Q: The target is a LytR/AlgR family response regulator transcription factor from Tellurirhabdus bombi: MKKDILVYLTGEGNYTWLHYLDGNKHLTAQTLKFLQTLLPNYIRIHKSILVNPACIRMIRAFPDSLSGAVVLHDGTELPVSRRRWASMRGQLMRTHYSMKPAYS

The starting antibody Fv, numbered sequentially along each chain, is: VH: QVQLVESGGGVVQPGRSLRLSCAASGFTLSSYHMHWVRQTTGKGLEWVAIIVRYSTSTYYADSVKGRLTISRDNSKNTLYLQMNSLRVEDTALYYCARELVDYYGLPVGLDIWGQGTMVTVSS VL: DIQMTQSPSTLSASVGDRVTITCRASQSIGDYLAWYQQKPGKAPNLLIYKASNLQSGVPSRFSGSGSGTEFTLTISSLQPDDFATYYCQQNADGLTFGQGTRVEIK

Structure prediction before any mutation:
């Protein structure tokens, strides 16, 4: 059976959840920091979240809190931490993710 | 047959440079995480560097950062370790090694090793 | 960094003996532990990955167990070909090797 597309990773202490496009997830004892080194094209948007840029549909800004989120193709919203938003906003836009309204 | 063959080791003075090569056969280097690991009687096995599969991203042990550089030539299916500003403590047998991944693409161990090439740094 | 400590450093055994080598990690690594065999003048050979999975071609007398911080490699009936040095290695966060256990003929 072909493995589905890895969409994002969430860290829990020394463990990491791998989240797949079909909704399945897999827990590994490998740290998010370590797995980030093996996934050079993935984007660290939060201290505990690493996202596959190919799975981002759009990027939302929250000007009042100087923060943002990425919206995945299935509608899932993942927070971008305030610190990372300030430094990564240009990079996220250059990776050619739509700043358009959510896909309908 | 899957094989890794290192070459380029030798005896050099401190501060000099060497370039190690690792020729791969029976598989495509760029499809695997590839490593350099070195071995001494004093420190045993020590990881040195990785080049990440399907990319040019590299990472290094703190003891070698800024002095050693891993690279890969996909057209020659050959891995390299450029070693600059060599120190006596860099004296070791240097292995290249291939990393096995599981169904999820997660690394699980070094399944193919070369026989190693000896680097001796002494005055 | 995650430190890996093996015991014993050296062990003397006879053909037919049951041999157990242990490996302790300085923090939990789940099951991300590999075991290698190295004979003099040769490169290490992968024996076991993910704590308990035998690599292809490894004899069934080898087995691995453990999770978290404590791991064992067991050789159920030692053979002449098994006199070697054995290393554990974690790959939960980077790569770190144990110092090795040399298995000698008694």
């Amino acid at each position: 059976m072909k493995k589905d597309i890895l969409v994002y990773l969430t860290g829990e202490g020394n463990y990491t959840w791998l989240h797949y496009l079909d909704g399945n997830k897999h827990l590994t004892a490998q740290t998010l920091k370590f797995l980030q080194t093996l996934l050079p094209n993935y984007i660290r948007i939060h201290k505990s979240i690493l996202v596959n840029p190919a799975c981002i549909r759009m990027i939302r800004a929250f000007p009042d809190s100087l923060s943002g989120a990425v919206v995945l193709h299935d509608g899932t919203e993942l927070p971008v931490s305030r610190r990372r938003w300030a430094s990564m906003r240009g990079q996220l836009m250059r990776t050619h993710y739509s700043m358009k309204p959510a896909y309908s | 047959q899957v094989q890794l063959v290192e070459s380029g080791g030798g005896v050099v003075q401190p501060g000099r440079s060497l370039r190690l090569s690792c020729a791969a056969s029976g598989f495509t280097l760029s499809s695997y995480h590839m490593h350099w690991v070195r071995q001494t009687t004093g420190k045993g096995l020590e990881w040195v560097a990785i080049i990440v599969r399907y990319s040019t991203s590299t990472y290094y042990a703190d003891s070698v950062k800024g002095r050693l550089t891993i690279s890969r030539d996909n057209s020659k299916n050959t891995l390299y370790l450029q070693m600059n500003s060599l120190r006596v403590e860099d004296t070791a047998l240097y292995y290249c090694a291939r990393e096995l991944v599981d169904y999820y693409g997660l690394p699980v161990g070094l399944d193919i090793w070369g026989q190693g090439t000896m680097v001796t740094v002494s005055s | 960094d995650i430190q890996m400590t093996q015991s014993p450093s050296t062990l003397s055994a006879s053909v037919g003996d049951r041999v157990t080598i242990t490996c302790r990690a300085s923090q939990s690594i789940g099951d991300y532990l590999a075991w290698y065999q190295q004979k003099p003048g040769k490169a290490p050979n992968l024996l076991i990955y993910k704590a308990s999975n035998l690599q292809s071609g490894v004899p069934s007398r080898f087995s691995g167990s453990g999770s978290g911080t404590e791991f064992t490699l067991t050789i159920s009936s030692l053979q002449p070909d098994d006199f070697a040095t054995y290393y554990c290695q974690q790959n939960a966060d980077g790569l770190t090797f144990g110092q090795g256990t040399r298995v000698e003929i008694k």

A: All structures and binding effects here are computational predictions rather than experimental measurements.

Q: What happens with lysine in place of heavy Arg53, in CDR-H2, and phenylalanine in place of light Gly94, in CDR-L3?

A: Arg53 has no lasting contact with the target, and Gly94 only grazes target Phe34. Predicted affinity increases, and this variant becomes the running best. Lys53 stays out of contact, while Phe94 lies against target Lys33, Phe34 and Thr37. Elsewhere, heavy Tyr103 meets target Lys2, and light Ser28 and Asp93 gain hydrogen bonds to target Tyr15 and Thr31, respectively. The new ring plausibly helps by covering helical surface, though the two mutations' effects cannot be separated here.

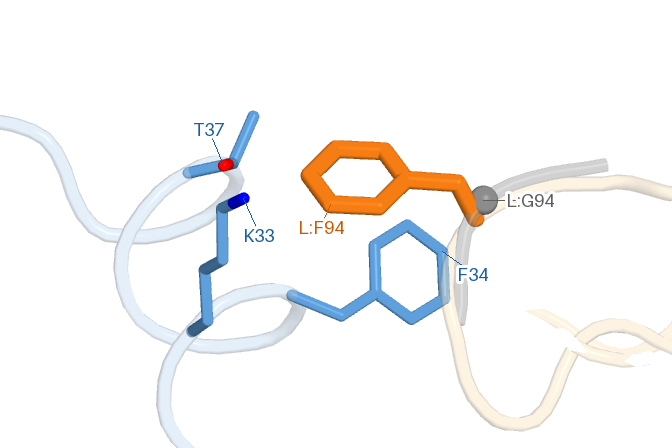
Phenylalanine (orange) in place of light Gly94 (gray), with target Lys33, Phe34 and Thr37 (blue). Here and below, any dashes link polar atoms that lie close in one sampled model; some don't hold up in repeat predictions, and the text doesn't count them.

Q: And glycine in place of heavy Glu99, in CDR-H3?

A: The glutamate makes no persistent contact with the target. This mutation is predicted to be advantageous and joins the running best. Glycine makes no such contact either, so the contacts leave the gain unexplained.

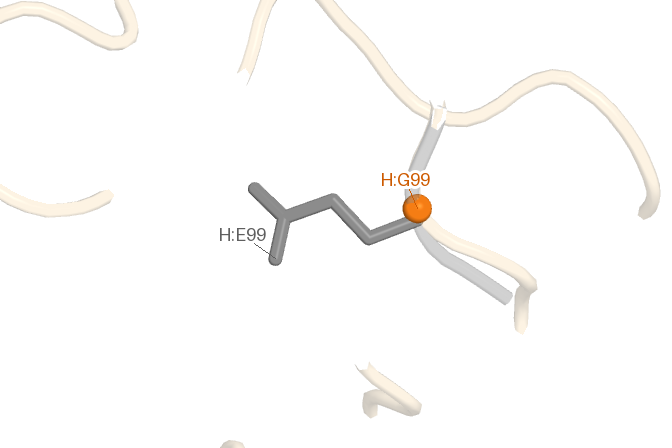
Glycine in place of heavy Glu99, with no target residue near enough to draw.

Q: What about threonine in place of light Asn91, in CDR-L3?

A: Asn91 makes a backbone hydrogen bond to target Gln30. Predicted affinity is about the same, so the running best keeps asparagine. Threonine makes the same bond, which presumably survives because it uses the antibody's main chain.

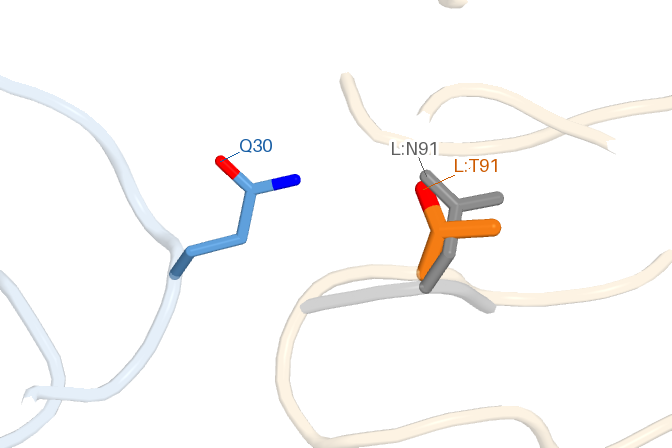
Threonine in place of light Asn91, with target Gln30.

Q: How does isoleucine in place of heavy Tyr104 fare?

A: This CDR-H3 tyrosine rests against target Lys2 and the strand residues Tyr20 and His26. Predicted affinity decreases, and tyrosine stays. Isoleucine reaches only His26, and neighbouring heavy Tyr103 loses its hold on target Met1 and Lys2, although heavy Ser57 gains a hydrogen bond to the backbone of target Thr37. The broad ring probably spans a patch that a shorter, branched side chain cannot, and may steady its neighbour too.

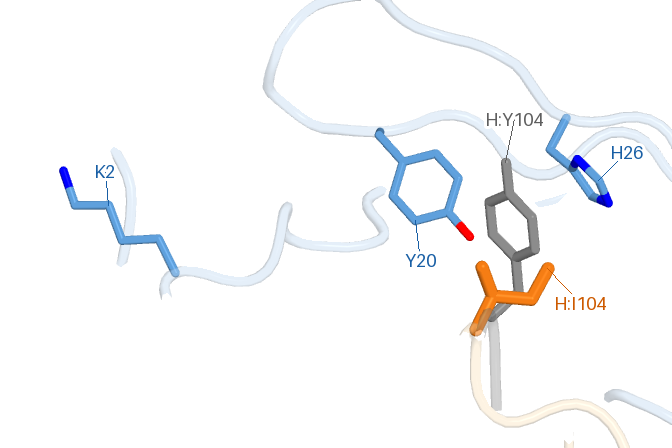
Isoleucine in place of heavy Tyr104, with target Lys2, Tyr20 and His26.

Q: What does phenylalanine in place of light Tyr32 do?

A: Tyr32, in CDR-L1, lies along target Thr28, Ala29 and Gln30 and hydrogen bonds to Thr28. The mutation is predicted to be tolerated, leaving the running best as it is. Phenylalanine touches the same residues without the hydrogen bond, suggesting that the tyrosine hydroxyl adds little.

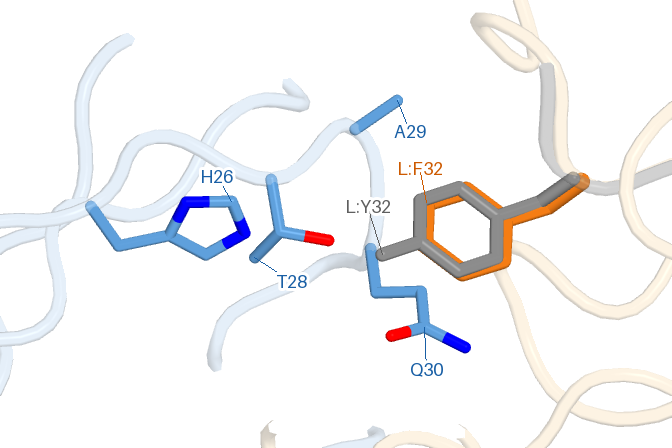
Phenylalanine in place of light Tyr32, with target His26, Thr28, Ala29 and Gln30.

Q: And phenylalanine in place of heavy Ser55, in CDR-H2?

A: The serine just brushes target Pro40. Predicted affinity hardly moves, and serine is retained. The ring settles against target Pro40 and Asn41, but covering this spot apparently brings no net benefit.

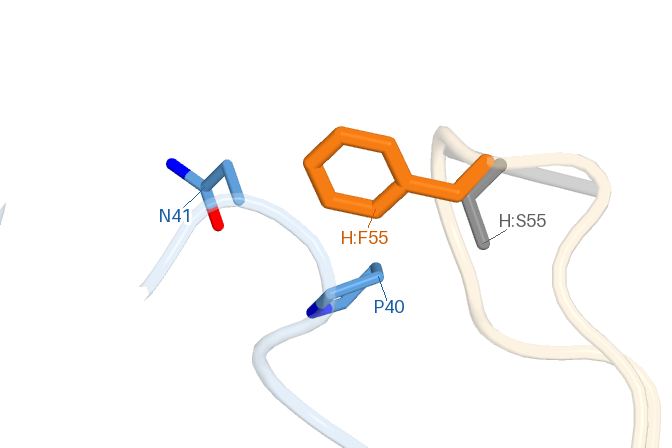
Phenylalanine in place of heavy Ser55, with target Pro40 and Asn41.

Q: What follows from methionine in place of light Phe94?

A: Phe94 covers Lys33, Phe34 and Thr37 on the target helix. This mutation is predicted to be damaging and is not kept. Methionine touches only Phe34, and heavy Tyr59 loses a hydrogen bond to target Lys33. Hydrophobicity alone seems insufficient: a flexible chain probably covers this surface less well than a flat ring.

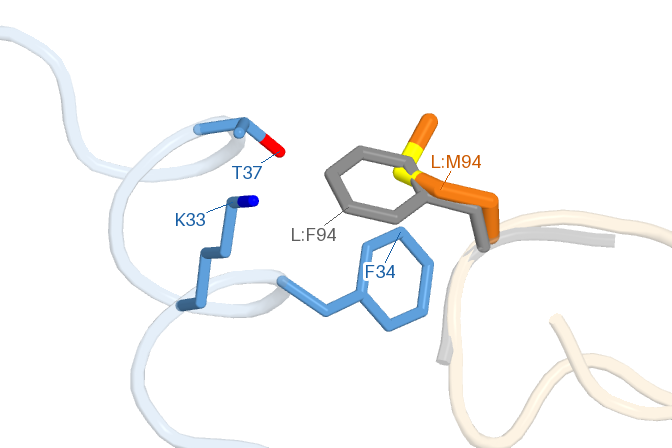
Methionine in place of light Phe94, with target Lys33, Phe34 and Thr37.

Q: How about arginine in place of light Gly30, in CDR-L1?

A: The glycine has only glancing contact with target Tyr15 and Ala29. With arginine, predicted affinity decreases, so glycine remains. Arginine hydrogen bonds to the backbone of target Leu27, while heavy Leu106 loses contact with target Leu35. Fitting in the long side chain may shift the interface, trading hydrophobic packing for a less valuable polar bond.

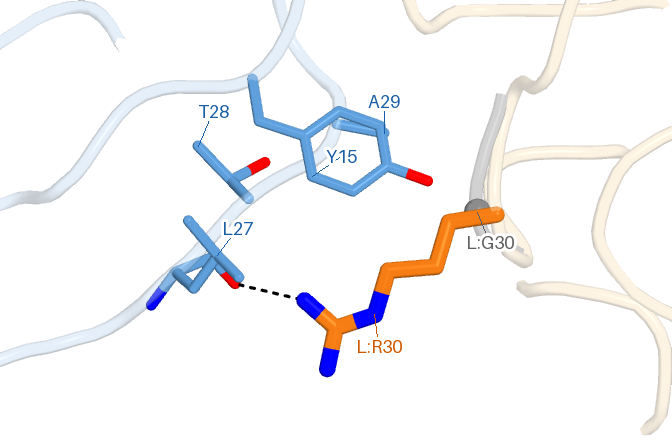
Arginine in place of light Gly30, with target Tyr15, Leu27, Thr28 and Ala29.

Q: In the same loop, what about glutamate in place of light Ser28?

A: Ser28 hydrogen bonds to Tyr15 on a target strand. Predicted affinity is essentially unchanged, as is the running best. Glutamate also bonds to Tyr15, so the position appears to accept polar partners of differing length and charge.

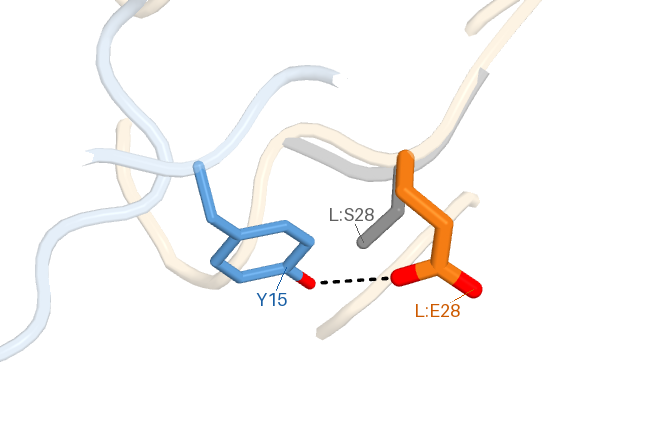
Glutamate in place of light Ser28, with target Tyr15.

Q: What if a variant has asparagine in place of heavy Tyr103 and aspartate in place of heavy Tyr104?

A: Tyr103 rests on target Met1 and Lys2, with a hydrogen bond between its backbone and that of Lys2. Tyr104 contacts target Lys2, Tyr20 and His26. The pair is predicted to be damaging, and both tyrosines stay. Asn103 merely skims target Lys3, and Asp104 sits against that same lysine. Heavy Leu106 loses target Leu35, while heavy Ser57 gains a bond to the backbone of target Thr37. Small polar side chains probably cannot replace the rings' packing, though each mutation's share is unknown.

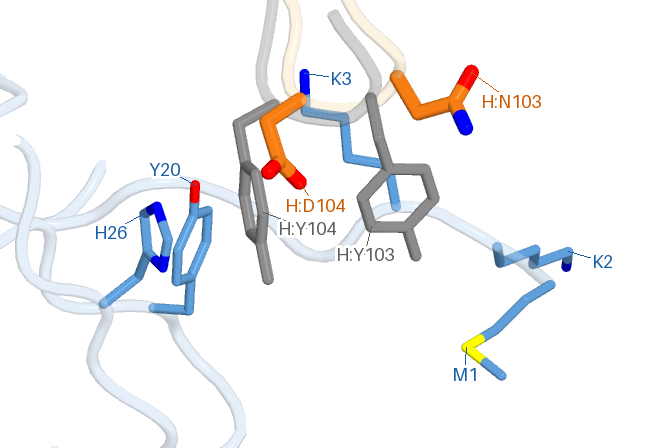
Asparagine and aspartate in place of heavy Tyr103 and Tyr104, with target Met1, Lys2, Lys3, Tyr20 and His26.

Q: How does lysine in place of light Tyr32 turn out?

A: The tyrosine contacts target Thr28, Ala29 and Gln30, with a hydrogen bond to Thr28. Predicted affinity increases, and Lys32 enters the running best. Lysine keeps that bond and lies against Ala29 and Gln30, but gains no new partner. Since phenylalanine does about as well as tyrosine without the bond, the bond alone is an unlikely explanation. Charge or flexibility may help, but the contacts do not settle it.

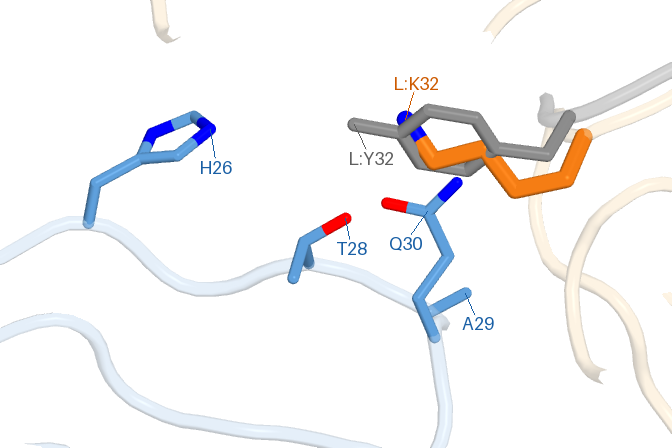
Lysine in place of light Tyr32, with target His26, Thr28, Ala29 and Gln30.

Q: What about tryptophan in place of heavy Tyr103, together with tyrosine in place of light Asp93?

A: Tyr103 touches target Met1 and Lys2 and shares a backbone hydrogen bond with Lys2. Asp93, in CDR-L3, touches and hydrogen bonds to target Thr31. Predicted affinity decreases, so neither mutation is carried forward. Tryptophan keeps the packing but loses the backbone bond. Tyr93 contacts target Thr31 and Lys33, moving its hydrogen bond to Lys33, while heavy Tyr59 loses its bond to that lysine and light Phe94 its contact with it. Either the missing backbone bond or competition for Lys33 could be responsible.

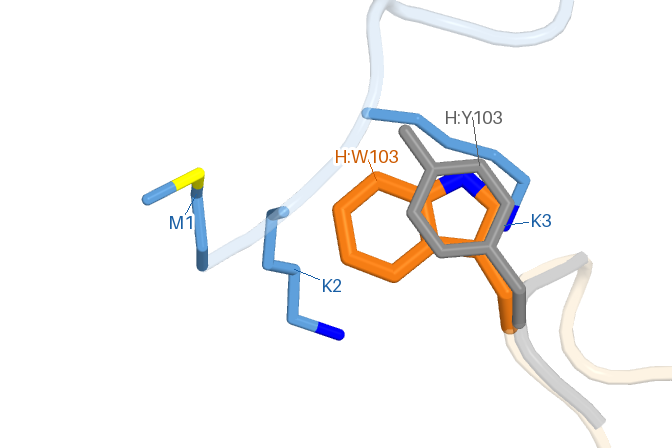
Tryptophan in place of heavy Tyr103, with target Met1, Lys2 and Lys3.

Q: And leucine in place of both heavy Tyr104 and light Phe94?

A: Tyr104 spans target Lys2, Tyr20 and His26, while Phe94 covers target Lys33, Phe34 and Thr37. Predicted affinity decreases sharply, and the running best stands. Leu104 retains only His26, and Leu94 only Phe34. Heavy Tyr59 loses its bond to Lys33, and heavy Tyr103 its packing and backbone bond with Lys2. This echoes the single aliphatic mutations at these positions, and the large drop probably reflects weakening two patches at once.

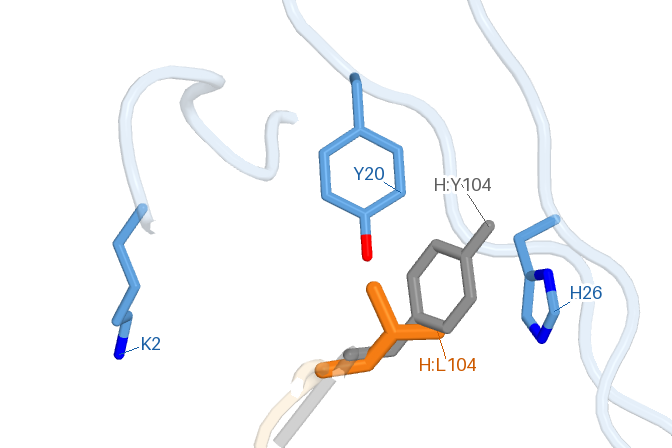
Leucine in place of heavy Tyr104, with target Lys2, Tyr20 and His26.

Q: What happens with aspartate in place of heavy Tyr103 and leucine in place of light Phe94?

A: Tyr103 holds target Met1 and Lys2, and Phe94 lies across target Lys33, Phe34 and Thr37. This variant is predicted to be severely damaging and is set aside. Asp103 touches Met1 and bonds to its backbone but lets go of Lys2, as does heavy Tyr104. Leu94 again reaches only Phe34, and the bond from heavy Tyr59 to Lys33 disappears. Reduced coverage at both sites is a likely cause, but neither mutation is isolated.

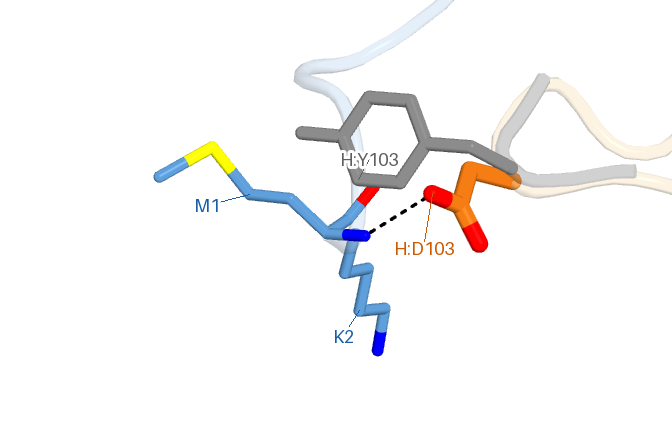
Aspartate in place of heavy Tyr103, with target Met1 and Lys2.

Q: How about tyrosine in place of light Phe94?

A: The phenylalanine sits against target Lys33, Phe34 and Thr37. Tyrosine is predicted to be tolerated, with no clear gain, so Phe94 stays. The new ring preserves those contacts and adds hydrogen bonds to Thr37 and the backbone of Lys33. The ring seems to be what matters, and the new bonds may only repay the cost of removing water from the hydroxyl.

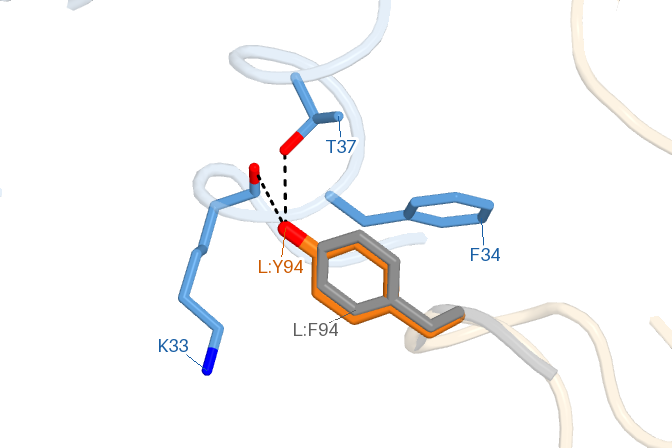
Tyrosine in place of light Phe94, with target Lys33, Phe34 and Thr37.

Q: Which design is best overall?

A: It has lysine in place of heavy Arg53, glycine in place of heavy Glu99, lysine in place of light Tyr32 and phenylalanine in place of light Gly94. Its predicted affinity is far higher than that of the starting design, and its interface is modelled with confidence.

Its sequence is: VH: QVQLVESGGGVVQPGRSLRLSCAASGFTLSSYHMHWVRQTTGKGLEWVAIIVKYSTSTYYADSVKGRLTISRDNSKNTLYLQMNSLRVEDTALYYCARGLVDYYGLPVGLDIWGQGTMVTVSS VL: DIQMTQSPSTLSASVGDRVTITCRASQSIGDKLAWYQQKPGKAPNLLIYKASNLQSGVPSRFSGSGSGTEFTLTISSLQPDDFATYYCQQNADFLTFGQGTRVEIK

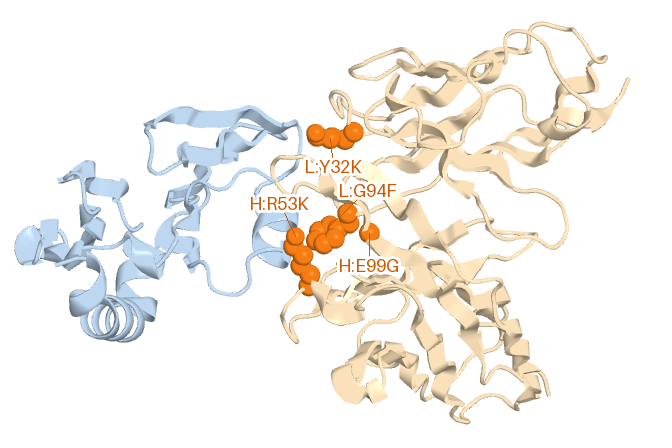
The whole final complex, with the target pale blue, the antibody pale orange and side chains that differ from the start as orange spheres.

Q: What does this target want from a binder?

A: The predictions favor aromatic coverage of two patches: phenylalanine or tyrosine at light 94 against the target helix, and tyrosine at heavy 104 across target Lys2, Tyr20 and His26. They also support keeping heavy Tyr103 and light Asp93, though that evidence comes only from paired mutations. Lysine is preferred at light 32, and glycine over glutamate at heavy 99. Heavy His33, Val52, Tyr59, Leu106 and Pro107 also contact the helix, and light Ala92 bonds to the backbone of target Thr31, but alternatives there are unexplored.

There is latitude for serine or glutamate at light 28, asparagine or threonine at light 91, and serine or phenylalanine at heavy 55. The predictions disfavor aliphatic replacements at light 94 and heavy 104, small polar residues replacing both heavy Tyr103 and Tyr104, and arginine at light 30. Overall, they favor preserving broad packing over adding hydrogen bonds at its expense.